The target was large ribosomal subunit protein eL31: MPENNQKVEPKEEEVKIRELTINIRDKVLKAPLNRRAKKAIKSLRETIERIIKGKKVKISARLNEFVWSRGIKKPPTKISVKIIEKENEAYVDINK

The starting binder was an antibody Fv: VH: EVKLEESGGGLVQPGGSMKLSCVASGFTLSYRPKNWVRQSPEKGLDWVAEIISYEDISVTHYAESVKGRFTISRDDSKNSVYLQMNNLRPEDTGIYYCTPLGSSFGYWGQGTLVTVSA VL: DVVMTQTPLSLPVSLGDQASISCRSSQSLLDSNGKNRLHWFLQKPGQSPKLLIYKASNLASGVPERFSGSGSGTDFTLKISRVEAEDLGVYFCSQSLDSSVTFGGGTKLEIK

The predicted pose of the binder on its target:
Amino acid sequence: MPENNQKVEPKEEEVKIRELTINIRDKVLKAPLNRRAKKAIKSLRETIERIIKGKKVKISARLNEFVWSRGIKKPPTKISVKIIEKENEAYVDINK
Amino acid sequence: EVKLEESGGGLVQPGGSMKLSCVASGFTLSYRPKNWVRQSPEKGLDWVAEIISYEDISVTHYAESVKGRFTISRDDSKNSVYLQMNNLRPEDTGIYYCTPLGSSFGYWGQGTLVTVSA
Amino acid sequence: DVVMTQTPLSLPVSLGDQASISCRSSQSLLDSNGKNRLHWFLQKPGQSPKLLIYKASNLASGVPERFSGSGSGTDFTLKISRVEAEDLGVYFCSQSLDSSVTFGGGTKLEIK
């Protein structure tokens, strides 16, 4: 039965994509002004980790630059993202 | 039938360039991580690069030994992945495999031999 | 990088013997879901590597039940209960905890 034994491994190995808009305002506003951009990245990562469960979340350079682009004190607090999910990791980029 | 076919290998002098290709059939590469892994008698199996993509988004990763010299890319319309290799060194010599390498993948191509020698 | 160390480098056996191959990692391979991101491959002479066992203990499709994998964290073992001629070749472990995949140096299973 060699042909039957050639079946593809479980589909969890396929990447999938999610598009989300994430609001982190309440978490960001709890941080001092001089740490708000850093808090924004941390809050974004933690929120996405909770949503997709069991995967390490990596923020793209482009998304990181977007969050820091308005200075440390006034990061964006409502962010649209695309998430590319592997089995064990997820990569997050700005949606547009 | 599920198949991966590497091509583009050959003999090249140190400092030279070469582009490898891999074409998949029987399954769609764009839904899977795409990897190059090389093998030599001296170093064994050695992961080289990964591209993960969906539509207009791509994420790439490189082994430290090839970063800055190699570029992985894809063409979803041809169900293909590529490896551009620049500034080649003798230590880059080996058989290069294309694989959607992951925790449960059993599909590797037959490999293409790259020899970097003066 | 996660360093993967295999022992022995060469394992001479007679057909029908039990074989055991060890793989150790420089850091834990447990992911956040409690799964060990450790895999075993067999490369027969003249062939590409083929998956035998994924996530430490799961047999890949078409792999005979005489193969088994065990271990957790940093120490893993591949066992073959009764070696057959088709089992000869080089065995590799690999880790896939993150994007930077690494492989063990290989264990050659060969006839005495």

Residues are numbered sequentially along each chain, not by an antibody scheme. All structures and binding effects here were computed, not measured, and may be mistaken.

The modelled site combined an acidic stretch of the target, Glu13 and Glu14, with strands bearing Val15, Ile17, Lys82, Ile84, Lys86 and Tyr91. The heavy chain covered these, while the light chain met the target's Glu87–Asn88 loop and Gly54. Each step was compared with the baseline, the best design up to that point.

## Step 1: light-chain 98

With light-chain D98N, the binder was predicted to track the baseline closely. Asp98 had only grazed target Asn88 and Glu89, and Asn98 still grazed Glu89. Removing a negative charge near a glutamate might have helped, but the contact was probably too marginal. The baseline stood.

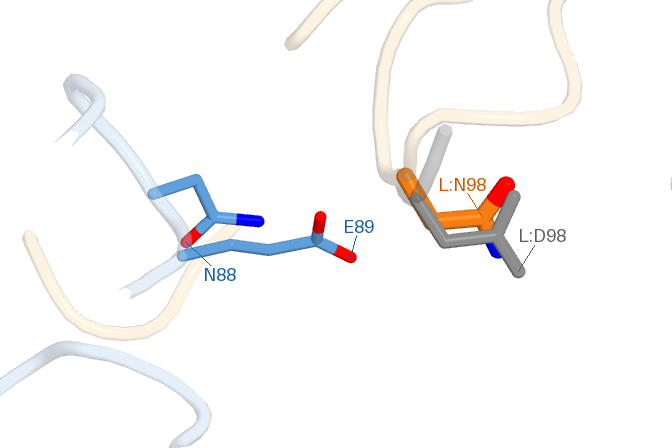
Light-chain D98N beside target Asn88 and Glu89, with the old side chain gray, the new one orange and target residues blue. Dashes in these pictures mark polar contacts in a single prediction; some don't hold up in repeat predictions, and the text doesn't count them.

## Step 2: heavy-chain 30 and 31

Heavy-chain S30Q and Y31S left computed binding essentially unaltered and were not kept. Position 30 made no lasting contact either way. In CDR-H1, Ser31 lost the tyrosine's contact with target Glu14 but kept the backbone hydrogen bond to Val15, suggesting that the ring was dispensable.

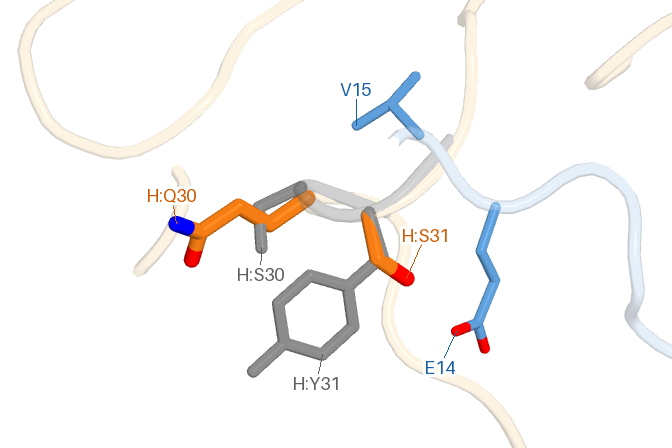
Heavy-chain Y31S and S30Q with target Glu14 and Val15.

## Step 3: light-chain 96

Carrying light-chain S96A, the binder was expected to bind much as before. The backbone of Ser96 had hydrogen-bonded to target Asn88, whereas Ala96 merely brushed it. That bond apparently contributed little, and the baseline stayed.

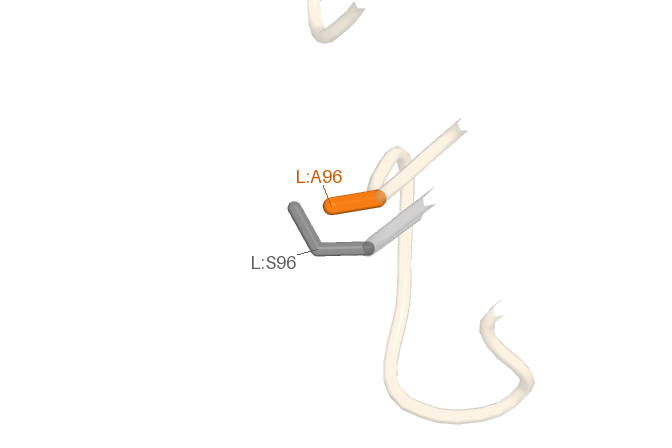
Light-chain S96A, with no target residue near enough to draw.

## Step 4: light-chain 98 and 99

Under light-chain D98Y and S99Y, predicted binding was worse, so both were dropped. Ser99 had hydrogen-bonded to target Glu89 and Tyr91, with Asp98 at the fringe. The variant could not be placed reliably. Two bulky rings may have crowded CDR-L3, though neither was tested alone.

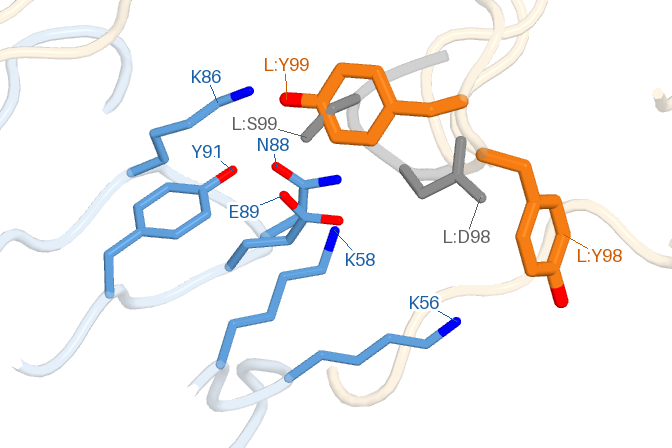
Light-chain S99Y and D98Y overlaid on the earlier pose, near target Asn88, Glu89 and Tyr91.

## Step 5: heavy-chain 31 and 105

With heavy-chain Y31H and F105K, the model put the binder level with the baseline, which stood. His31 kept the backbone bond to target Val15 but lost contact with Glu14. Lys105 lay against target Glu13 as the phenylalanine had, now joined by heavy-chain Arg32. No salt bridge formed there: opposite charges can be neighbours without pairing.

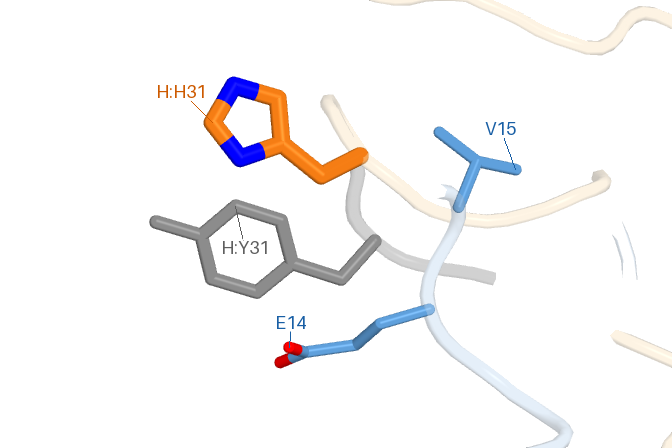
Heavy-chain Y31H with target Glu14 and Val15.

## Step 6: heavy-chain 57 and 59

Heavy-chain I57V and V59H gave tighter computed binding and entered the baseline. In CDR-H2, the shorter Val57 kept target Ile84 and exchanged Lys82 for Asp93. His59 stayed against target Tyr91, where a ring can offer a broader face than valine.

Heavy-chain Ile52 also reached target Ile84, and heavy-chain His61 hydrogen-bonded to Tyr91. Light-chain Ser99 lost its original hydrogen bonds, and heavy-chain Arg32 lay less closely against target Glu14. A better fit on the strands plausibly outweighed these losses.

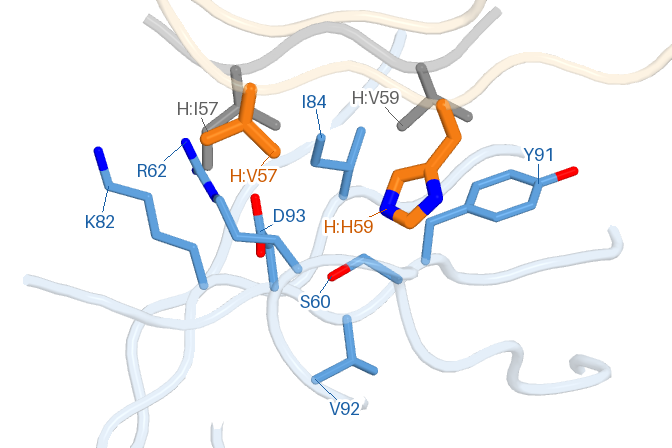
Heavy-chain I57V and V59H among target Lys82, Ile84, Tyr91 and Asp93.

## Step 7: heavy-chain 53 and 57

Given heavy-chain S53R and V57P, the binder was predicted to bind far less readily, and both were discarded. Ser53 had skimmed target Val15, while Val57 rested on Ile84 and Asp93. No dependable complex emerged. Arginine's bulk or proline's backbone constraint could have distorted CDR-H2.

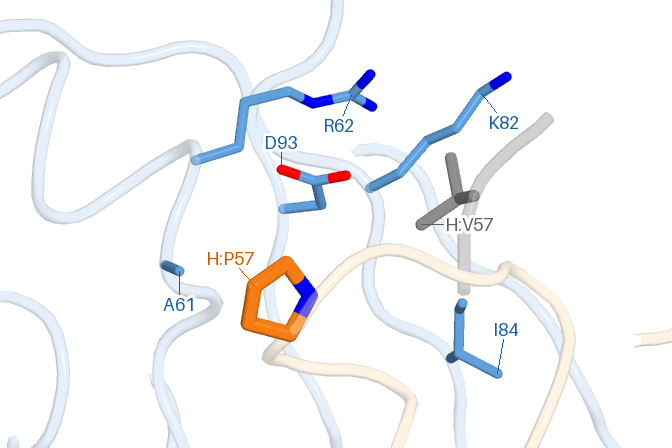
Heavy-chain V57P overlaid on the earlier pose, near target Lys82, Ile84 and Asp93.

## Step 8: heavy-chain 31 and 33, light-chain 54 and 99

Under heavy-chain Y31L and P33G with light-chain Y54W and S99K, modelled binding worsened, and none was kept. Heavy-chain Tyr31 had bonded to the backbone of target Val15, and Pro33 had lain against Lys86. Light-chain Tyr54 had no stable contact, while Ser99 bonded to target Lys58 and Glu89. The new pose was uncertain. Glycine may have loosened CDR-H1, or the new lysine may have repelled target Lys58.

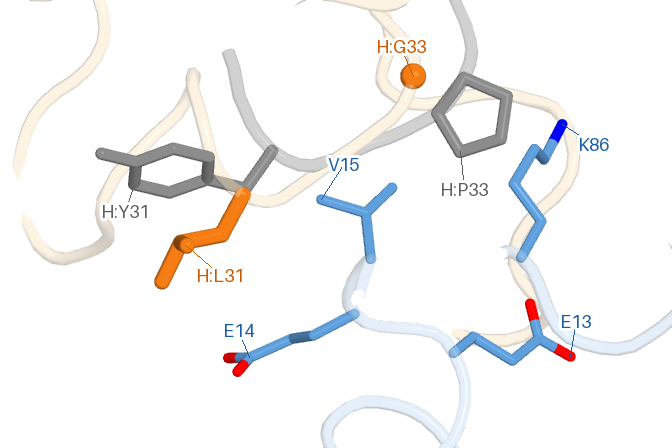
Heavy-chain Y31L and P33G with target Glu14, Val15 and Lys86.

## Step 9: heavy-chain 57 and 107

With heavy-chain V57I and Y107W, predicted binding matched the baseline, which was retained. Ile57 regained target Lys82 in place of Asp93, Trp107 just reached target Gln6, and heavy-chain Ser103 lost a hydrogen bond to Glu13. Either branched residue seemed to suit position 57. This hinted that His59 mattered more in step 6, although the accompanying tryptophan clouded the comparison.

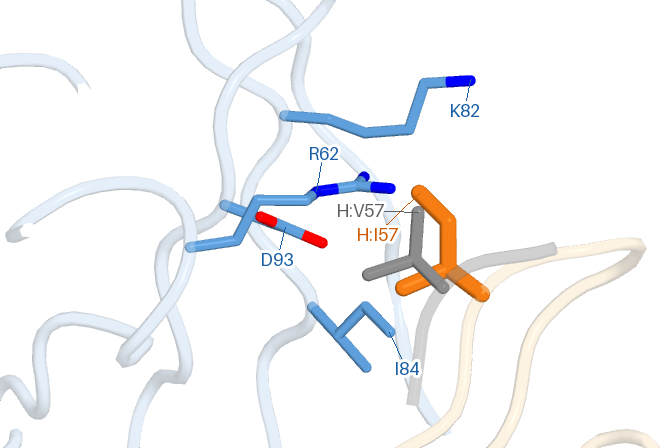
Heavy-chain V57I beside target Lys82, Ile84 and Asp93.

## Step 10: heavy-chain 54 and light-chain 101

Computed binding tightened with heavy-chain Y54R and light-chain V101P, and both were carried forward. Tyr54 had rested on target Ile17 and Ile84. Arg54 lay along Val15 and Ile17, hydrogen-bonded to the Val15 backbone and formed a salt bridge with Glu14. Arginine's hydrocarbon stem and charged tip suit such a mixed patch.

Heavy-chain Val57 gained target Ile17, while heavy-chain Arg32 lost its bridge to Glu14, Ile52 left Lys86, and His61 lost its bond to Tyr91. Light-chain 101 made no steady contact, so Arg54 was the likelier contributor, though it was never isolated.

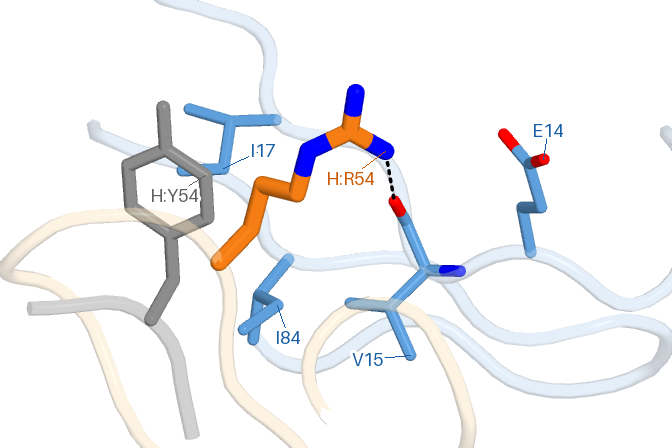
Heavy-chain Y54R with target Glu14, Val15, Ile17 and Ile84.

## Step 11: heavy-chain 27

Bearing heavy-chain F27H, the binder was expected to bind far more weakly, so Phe27 stayed. It had only brushed target Glu9, yet the variant had no trustworthy pose. Contacts did not explain this. Phenylalanine here often supports CDR-H1 from within, a job the more polar histidine may do poorly.

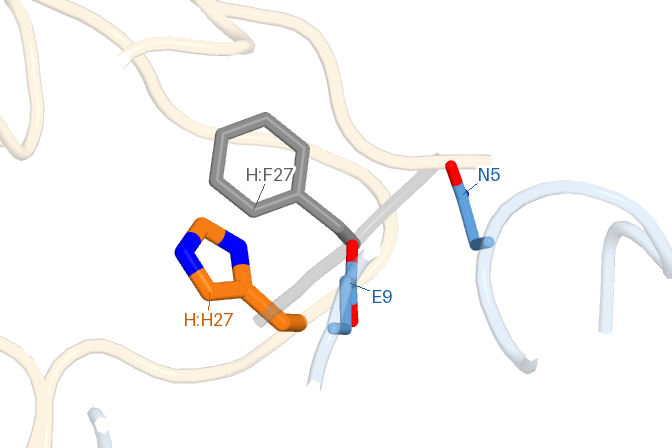
Heavy-chain F27H overlaid on the earlier pose, near target Asn5 and Glu9.

## Step 12: heavy-chain 33 and 103, light-chain 37 and 61

Under heavy-chain P33K and S103G with light-chain R37K and S61R, predicted binding was far worse, and all were rejected. Heavy-chain Pro33 had touched target Val15 and Lys86, and Ser103 had bonded to Glu13 and Glu87. Light-chain Arg37 had formed a salt bridge with Glu87, while Ser61 had no lasting contact. With no reliable pose, weakened pairing with target Glu87 and repulsion from Lys86 remained only possibilities.

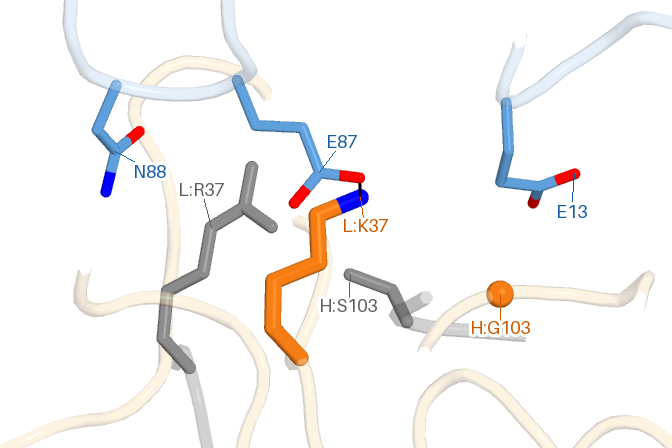
Light-chain R37K and heavy-chain S103G with target Glu13, Glu87 and Asn88.

## Step 13: heavy-chain 31 and 103

With heavy-chain Y31N and S103F, the binder was predicted to fall far below the baseline, which stood. Tyr31 had met target Glu14 and Val15, and Ser103 had bonded to Glu13 and Glu87. The variant's placement was unresolved. Since position 31 had tolerated serine and histidine, suspicion fell on Phe103, which is bulky and has no hydroxyl to offer a glutamate.

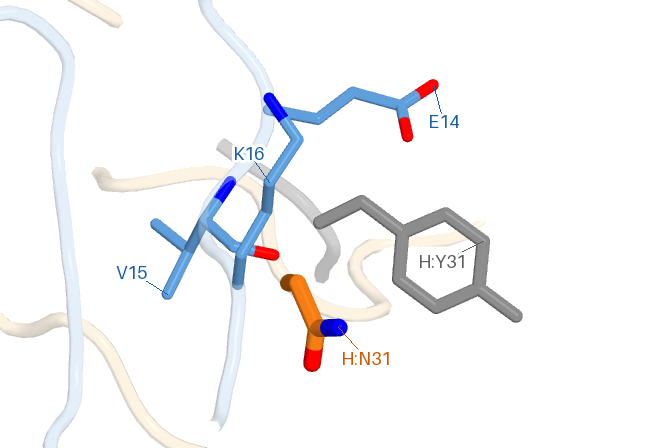
Heavy-chain Y31N overlaid on the earlier pose, near target Glu14, Val15 and Lys16.

## Step 14: heavy-chain 50, 102, 105 and 107

Heavy-chain E50W, G102M, F105L and Y107H produced much weaker computed binding and were dropped. Glu50 had formed a salt bridge with target Lys86, which tryptophan cannot reproduce. Gly102 and Phe105 had grazed target Glu13, and Tyr107 had grazed Asn4. No credible pose remained, and either the lost charge or a reshaped CDR-H3 could have been responsible.

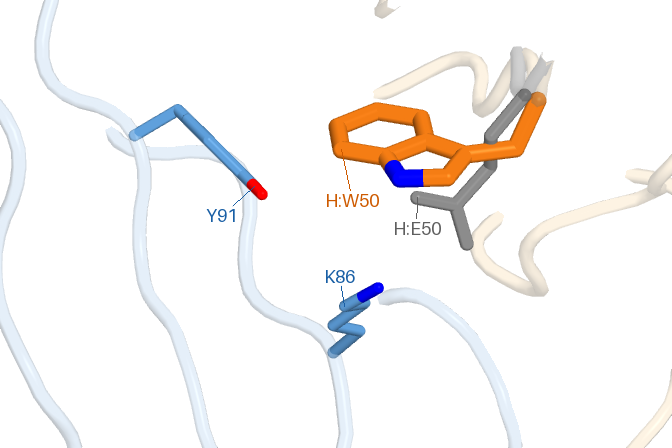
Heavy-chain E50W overlaid on the earlier pose, near target Lys86 and Tyr91.

## Step 15: heavy-chain 107

Carrying heavy-chain Y107N, the binder was expected to bind less readily, so Tyr107 remained. Its faint contact with target Asn4 vanished, while heavy-chain Ser104 settled against Glu13. These small shifts hardly explained the result. Tryptophan had been tolerated, so a large aromatic might support the base of CDR-H3.

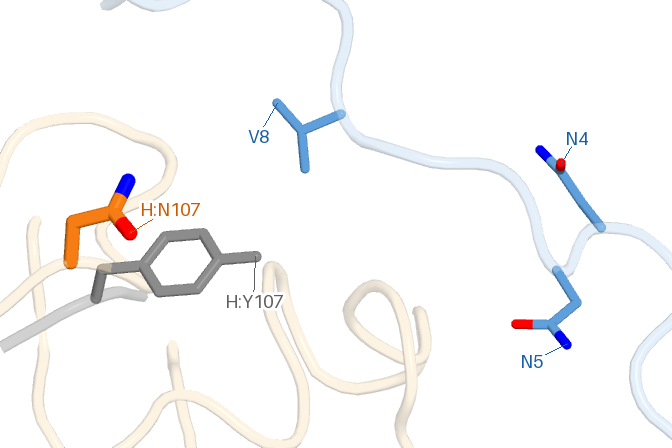
Heavy-chain Y107N with target Asn4, Asn5 and Val8.

## Step 16: heavy-chain 31

Under heavy-chain Y31K, predicted binding was better, and the change joined the baseline. Like tyrosine, Lys31 lay against target Glu14 and kept the backbone bond to Val15. No salt bridge appeared, but general attraction to this acidic stretch was a plausible cause. The serine, histidine, leucine and asparagine tried earlier, always alongside other changes, all lacked a full positive charge.

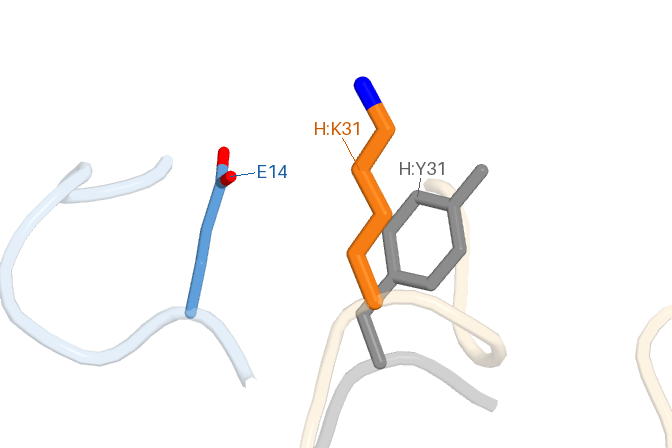
Heavy-chain Y31K beside target Glu14.

## Step 17: heavy-chain 53

With heavy-chain S53I, the binder was predicted to underperform the baseline badly, and serine stayed. Ser53 had lightly touched target Val15 and Ile84, an apparently inviting spot for a hydrophobic residue, yet the variant could not be positioned with confidence. Together with the arginine variant in step 7, this suggested that the loop needed a small residue here.

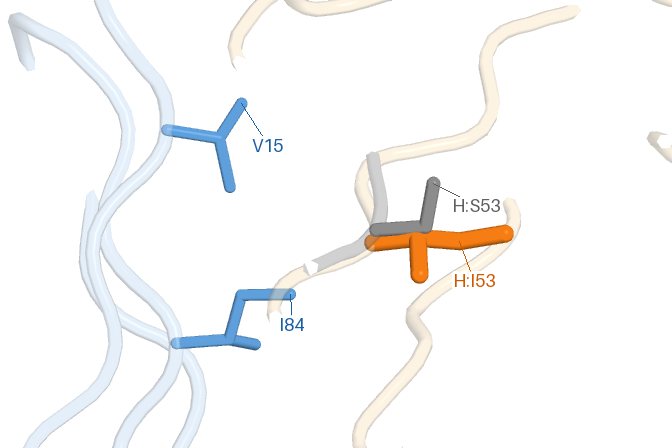
Heavy-chain S53I overlaid on the earlier pose, near target Val15 and Ile84.

## Step 18: heavy-chain 29, 52, 58 and 106

Heavy-chain L29I, I52W, S58V and G106D gave tighter computed binding and were adopted. Trp52 kept the isoleucine's contacts with target Val15, Ile84 and Tyr91 and extended over Glu85, Lys86, Glu89 and Ala90. Position 58 shifted its light touch from target Ile84 to Tyr91, while 29 and 106 had no steady contact.

Heavy-chain Pro33 gained target Lys86, and Val57 lost Ile17. Heavy-chain Glu55 formed a salt bridge with target Lys82, though it also approached the like-charged Glu19. The broad tryptophan ring covering the strands was the most plausible cause, but was not tested alone.

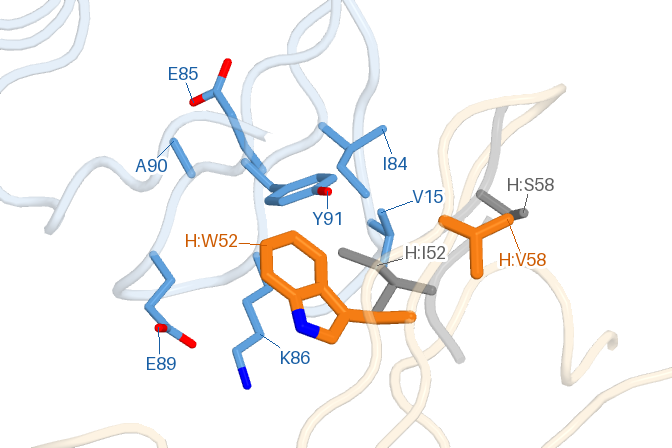
Heavy-chain I52W and S58V with target Val15, Ile84, Lys86 and Tyr91.

## What the predictions favor

Step 18 yielded the best design overall: VH: EVKLEESGGGLVQPGGSMKLSCVASGFTISKRPKNWVRQSPEKGLDWVAEIWSREDVVHTHYAESVKGRFTISRDDSKNSVYLQMNNLRPEDTGIYYCTPLGSSFDYWGQGTLVTVSA VL: DVVMTQTPLSLPVSLGDQASISCRSSQSLLDSNGKNRLHWFLQKPGQSPKLLIYKASNLASGVPERFSGSGSGTDFTLKISRVEAEDLGVYFCSQSLDSSPTFGGGTKLEIK

It carried heavy-chain L29I, Y31K, I52W, Y54R, I57V, S58V, V59H and G106D, plus light-chain V101P. Its interface was confidently modelled, and its predicted binding was far better than at the start.

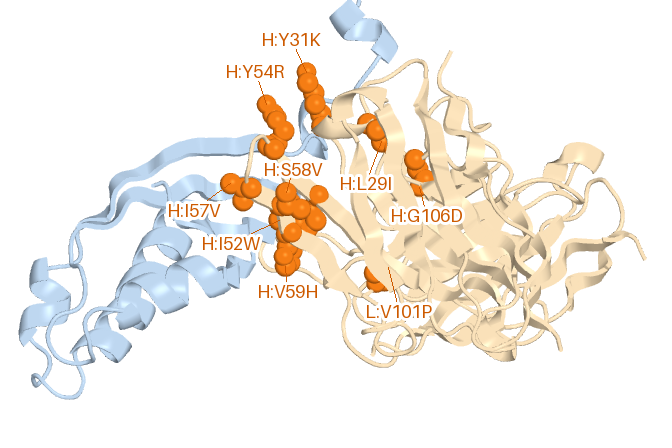
The final complex, with the target pale blue, the binder pale orange and side chains differing from the start as orange spheres.

On the target's strands around Ile84 and Tyr91, the predictions favored a broad aromatic at heavy-chain 52, valine or isoleucine at 57 and histidine at 59. Near target Glu14 and Val15, they favored long, positive side chains at heavy-chain 31, 32 and 54.

They also supported preserving the polar partners: heavy-chain Glu50 for target Lys86, heavy-chain Glu55 and Asp56 for Lys82, heavy-chain Ser103 and Ser104 for Glu13, and light-chain Arg37 and Lys55 for Glu87. None of these was tested individually.

The clearest things to avoid were enlarging heavy-chain Ser53 and putting smaller, polar residues in place of Phe27 or Tyr107. Less certainly, the predictions disfavored replacing heavy-chain Pro33, putting proline at heavy-chain 57, or adding bulk at heavy-chain 103 or light-chain 98 and 99.